Editing a nanobody against a DUF4398 domain-containing protein

The starting design is a nanobody (VHH) that sits against a mostly helical patch of a DUF4398 domain-containing protein from unclassified Betaproteobacteria.

Target, possibly one domain of the protein: MISIFRRLTFIFLISQLTTISAFGQSDIQNRAESALAEARSLNEKARIGGARWIIAEEHLLAAEELVSNQLYSDGLETANKAIHFFTLGLKQKKEPLYEHR

Starting nanobody: DVQLVESGGGLVQAGGSLRLSCAASGFTVSDYSMYWGRQAPGKGREWVSGILIIGGIRAYASSVKGRFTISRDNAKNTLYLQMNNLKPEDTALYYCVKPKRPSFRRSTINDPNFYWGQGTQVTVSS

All structures and outcomes here are computed predictions, with no experimental check. Residues are numbered sequentially along each chain, not by an antibody scheme.

In the binder's CDR1, S33 and Y35 hydrogen-bond to target E65, and Y35 also bonds to target N69. From CDR2, L52 lies against target A62, E65 and L66, I54 against target E58 and L61, and A59 against target L66, L71 and D74. In the binder's framework, W47 rests on target N69, while the Y60 backbone and the K65 side chain hold target D74. Each mutant edits the binder and is compared with its parent, the best design so far.

1. Problem: What does A59→I/R105→T/F114→Y do to the starting design? Solution: It is predicted to weaken binding. Binder R105 and F114 only graze target S68 and N69, respectively, whereas A59 fits against target L66, L71 and D74. Isoleucine may crowd that spot, but the mutant has no reliable pose to confirm it.

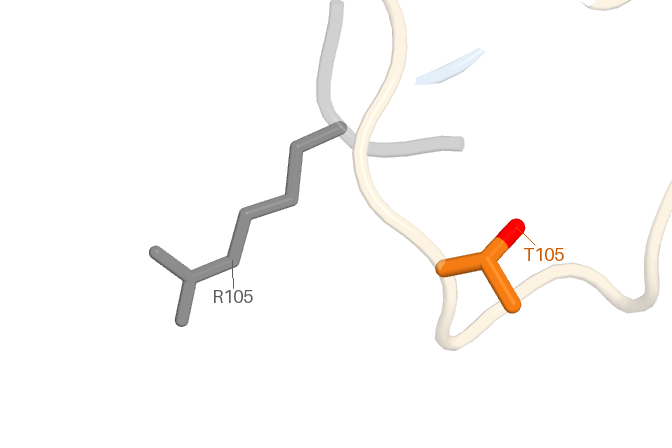
R105→T overlaid on the parent's pose, with no target residue near enough to draw; close-ups show old side chains in gray, new ones in orange and target residues in blue. Only one of the repeated predictions is pictured each time, with dashes for its possible hydrogen bonds; the discussion ignores those that don't recur across predictions.

2. Problem: How does Y35→W fare alone? Solution: Binding is predicted to weaken greatly. The binder's tyrosine hydrogen-bonds to target E65 and N69 and leans on target L71. Tryptophan is larger and lacks the hydroxyl, so it plausibly gives up those bonds while demanding more room. Where this mutant sits is uncertain.

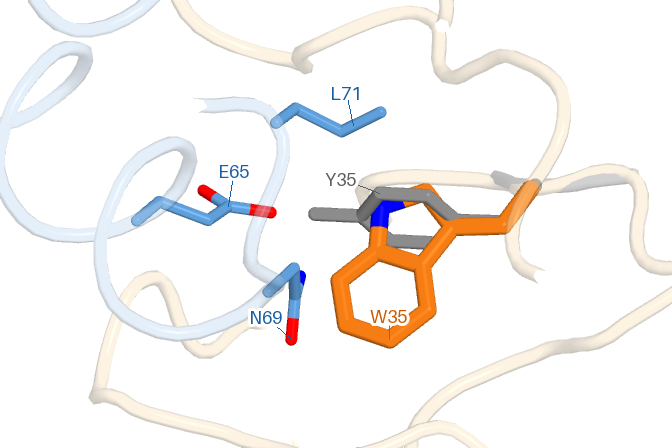
Y35→W overlaid on the parent's pose, beside target E65, N69 and L71.

3. Problem: What follows from S33→F/Y35→N/F114→W? Solution: Predicted binding weakens sharply, and no dependable pose emerges. Both binder residues that hydrogen-bond to target E65 change: phenylalanine cannot replace serine's hydroxyl, and asparagine has less reach than tyrosine. That probably matters more than altering the faint contact of binder F114 with target N69.

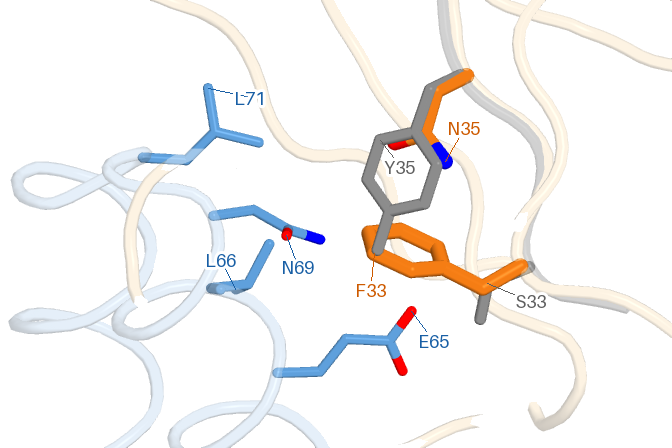
Y35→N and S33→F on the parent's pose, with target E65, L66, N69 and L71.

4. Problem: What is the effect of Y35→W/F104→G? Solution: The pair is predicted to weaken binding severely. Binder F104, in CDR3, has no lasting target contact in the parent. With no trustworthy placement for the mutant, the simplest reading is that the tryptophan causes the same difficulty as in mutant 2.

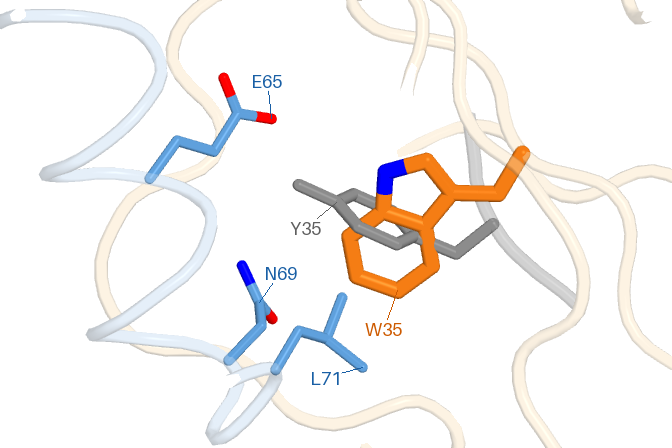
Y35→W with target E65, N69 and L71.

5. Problem: How does Y35→W/G55→L/I109→P compare with the parent? Solution: It is predicted to strengthen binding, and all three edits carry forward. Binder W35 lacks the tyrosine's hydrogen bonds but spreads over target E65, L66, N69 and L71. Binder L55 reaches target E58 and H59, where glycine made no steady contact, while position 109 stays out of the interface. Elsewhere, binder F104 gains contact with target E65, and binder A59 loses target L66. Since tryptophan alone fares badly, the added leucine packing may be what lets it settle, though a contribution from proline cannot be excluded.

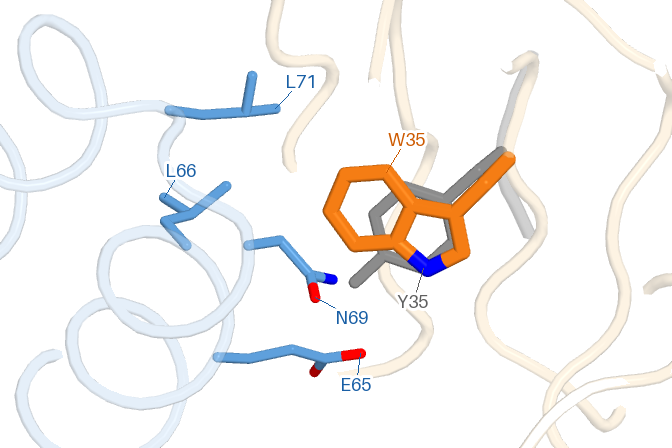
Y35→W with target E65, L66, N69 and L71.

6. Problem: What happens with G50→D/I57→T/R106→G? Solution: Modelled binding becomes far weaker, leaving the pose unresolved. In the parent, binder G50 skims target L71, and I57 skims target A62, L66 and T78, so the edits bring charge and polarity to a largely nonpolar surface. Losing binder R106 also removes a salt bridge to target E64, along with possible repulsion from target R40. Any of the three edits could contribute.

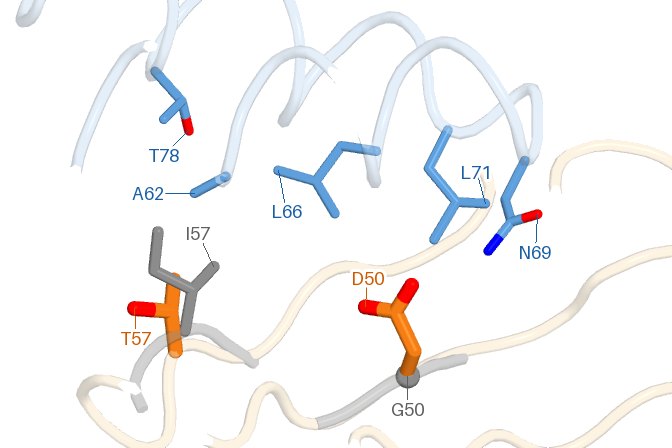
I57→T and G50→D on the parent's pose, with target A62, L66, N69, L71 and T78.

7. Problem: What does A59→V do on its own? Solution: This edit is predicted to weaken binding. Valine keeps alanine's contact with target D74 and adds target L66, but the binder shifts. Target D74 loses both its hydrogen bond to the binder's Y60 backbone and its salt bridge to binder K65. The branched side chain seems to gain a little packing at the cost of more valuable polar contacts, which would also fit the isoleucine result in mutant 1.

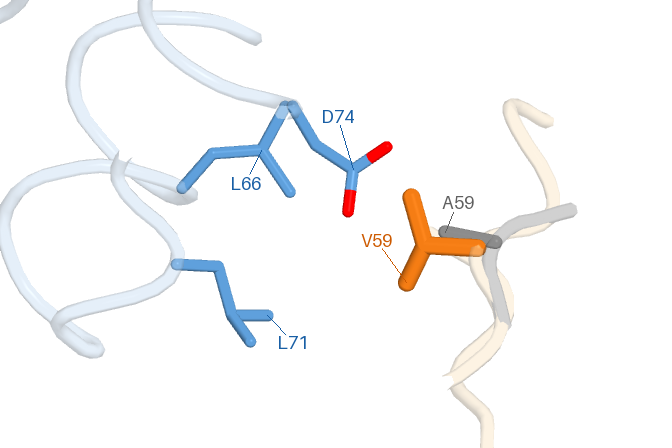
A59→V with target L66, L71 and D74, the parent overlaid on the mutant's pose.

8. Problem: And the single edit F104→Y? Solution: Predicted binding is essentially unchanged, so the parent stays. The binder's phenylalanine rests against target E65 and N69, while tyrosine only brushes them. Loosening this contact costs little, suggesting that the ring is not an important anchor.

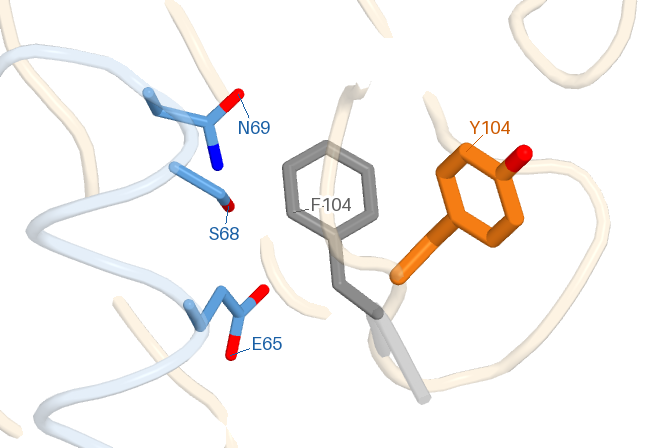
F104→Y with target E65, S68 and N69.

9. Problem: Where does W35→I/G50→Y/I57→R lead? Solution: It is expected to weaken binding substantially. Isoleucine cannot cover as much as binder W35 does across target E65, L66, N69 and L71. The other edits put bulk near target L71 and a charge near target L66. Each is a plausible cause, but no credible pose is available to distinguish them.

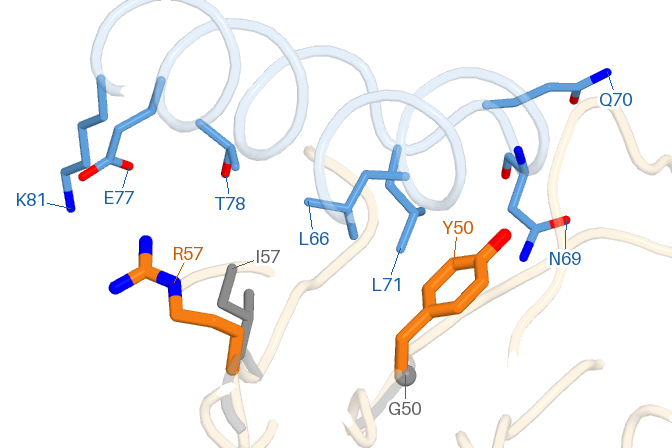
I57→R and G50→Y on the parent's pose, among target residues including L66, L71, E77 and T78.

10. Problem: How does L55→W/R106→W/F114→G perform? Solution: A large weakening of binding is predicted, with no clear placement on the target. Tryptophan may be too bulky where binder L55 meets target E58 and H59, and it cannot keep the salt bridge from binder R106 to target E64. Glycine also removes a ring that lightly touched target N69.

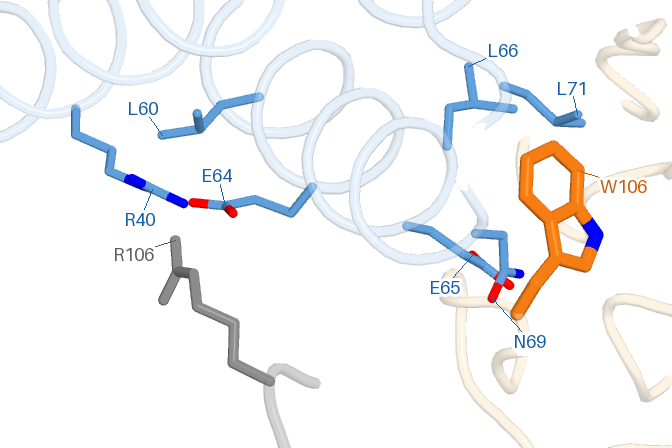
R106→W on the parent's pose, among target residues including R40, L60 and E64.

11. Problem: What comes of L55→G/S107→G? Solution: Computed binding weakens markedly, and the pose becomes uncertain. Binder S107 has no regular target contact, so losing the leucine against target E58 and H59 is the likelier cause. The mutant also restores the W35 and G55 pairing of mutants 2 and 4.

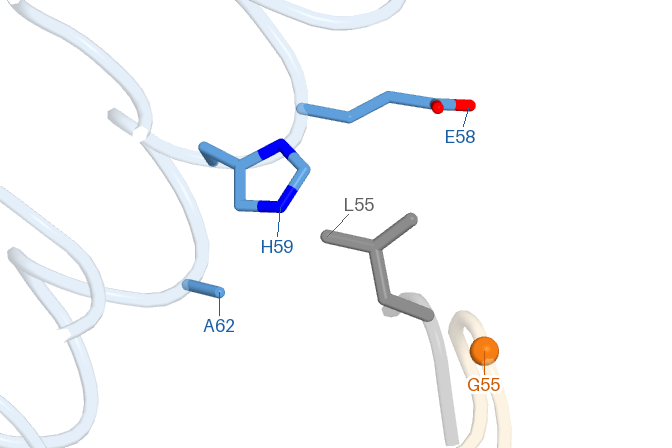
L55→G on the parent's pose, with target E58, H59 and A62.

12. Problem: What does F104→G do by itself? Solution: The edit is predicted to strengthen binding and joins the parent. Ring packing against target E65 and N69 gives way to a hydrogen bond from the binder's backbone to target E65. Glycine's small size and flexibility probably let CDR3 bring its main chain up to the glutamate. The same edit does not rescue mutant 4, which lacks binder L55 and P109, so its value appears to depend on the rest of the design.

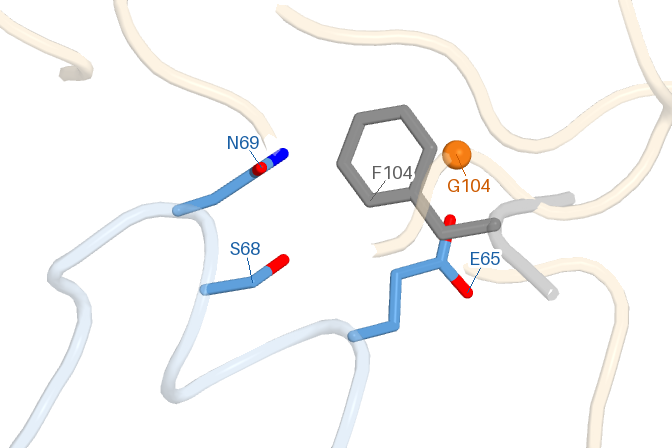
F104→G with target E65, S68 and N69.

13. Problem: What is the result of L55→Q/R105→L/R106→S? Solution: Binding is predicted to weaken steeply, and the mutant finds no convincing pose. In this parent, binder R105 lies against target L61, while binder R106 no longer has a steady partner. Polar glutamine may replace leucine poorly against target E58 and H59, but the arginine edits could matter too.

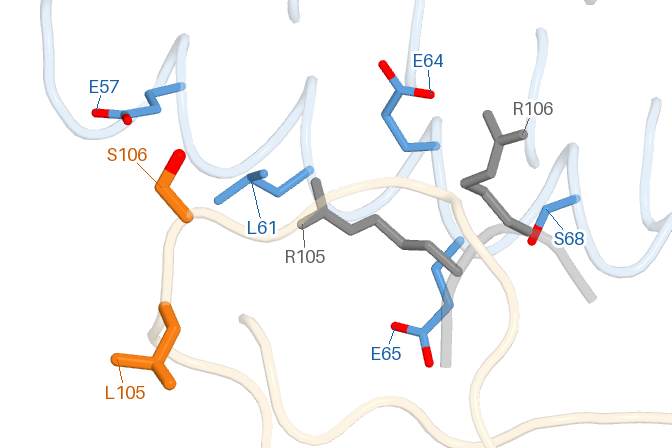
R105→L and R106→S on the parent's pose, with target E57, L61, E64, E65 and S68.

14. Problem: How does L55→G/R101→G turn out? Solution: The prediction is much weaker binding, without a settled pose. Binder R101 makes no consistent contact, so suspicion again falls on the lost packing against target E58 and H59. An indirect effect on the shape or charge of CDR3 remains possible.

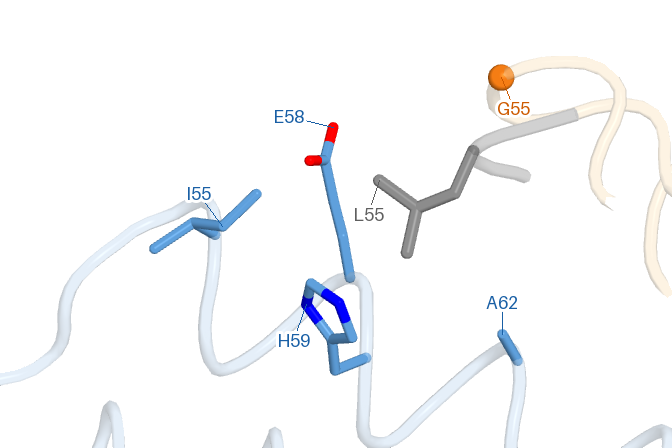
L55→G on the parent's pose, with target I55, E58, H59 and A62.

15. Problem: What about V29→F/A59→G? Solution: Predicted binding strengthens, and both edits are kept. Binder G59 only lightly meets target L66, L71 and D74, where alanine pressed on D74, and binder W35 regains packing against target L66 that had lapsed in the parent. Extra room at position 59 may let the surfaces settle together, consistent with the valine and isoleucine results. Binder position 29 has no steady target contact before or after, but could act indirectly, so neither edit takes sole credit.

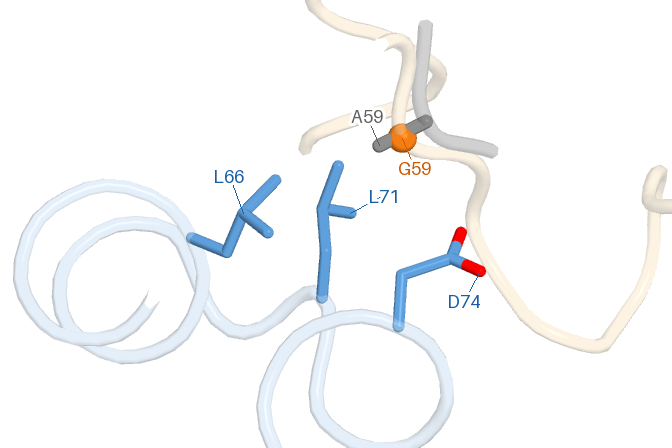
A59→G with target L66, L71 and D74.

16. Problem: What changes with L55→A/F114→L? Solution: These edits are predicted to weaken binding greatly. Alanine no longer reaches target E58 and H59, and binder L114 loses the slight touch on target N69. Binder W35 gains a hydrogen bond to target E65, but binder R105 loses the salt bridge it makes to target E57 in the parent. A methyl group seems too short for position 55, although the two edits are not separated.

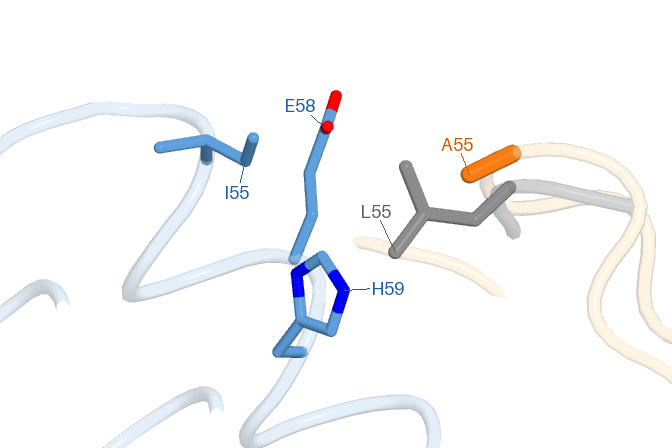
L55→A with target I55, E58 and H59.

17. Problem: How does S33→M/I54→Y/R105→I fare? Solution: Modelled binding weakens drastically, with no reliable arrangement of the complex. Methionine lacks the hydroxyl that binder S33 offers target E65, and isoleucine cannot form the salt bridge from binder R105 to target E57. Tyrosine may also fit poorly where binder I54 nestles among target E58, L61 and A62.

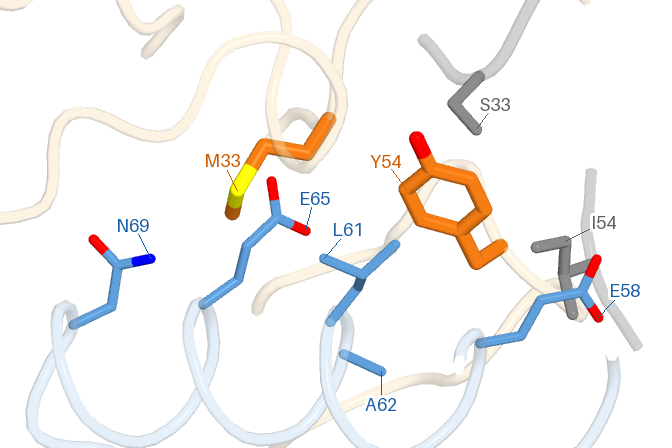
I54→Y and S33→M with target E58, L61, A62, E65 and N69.

The best design is mutant 15, which carries V29→F/Y35→W/G55→L/A59→G/F104→G/I109→P. It is predicted to bind far more strongly than the start, and its interface is modelled with confidence.

Final nanobody: DVQLVESGGGLVQAGGSLRLSCAASGFTFSDYSMWWGRQAPGKGREWVSGILIILGIRGYASSVKGRFTISRDNAKNTLYLQMNNLKPEDTALYYCVKPKRPSGRRSTPNDPNFYWGQGTQVTVSS

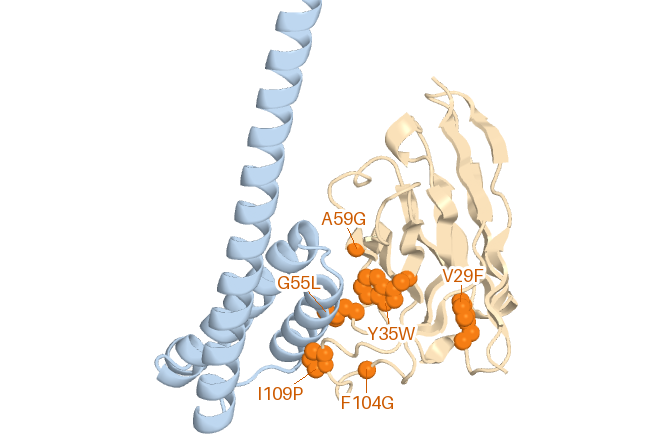
The final complex, with the target pale blue, the binder pale orange and side chains that differ from the start as orange spheres.

Against this target, the predictions favor hydrophobic packing along the helix from E58 to L66, held in place by polar contacts. Binder L52, I54 and L55 supply medium-sized aliphatic side chains, while W35 and W47 cover the area around target N69. On the polar side, they favor a small hydroxyl at binder position 33 for target E65, arginine at 105 for target E57, and the binder's Y60 backbone and K65 for target D74. Glycine suits binder position 104 in this setting, and probably 59 as well.

The predictions argue against branched side chains at binder position 59 and against pairing W35 with G55. Every mutant that replaces binder L55 fares much worse, as do those that fill position 50 and make 57 polar, though all of these carry other edits too.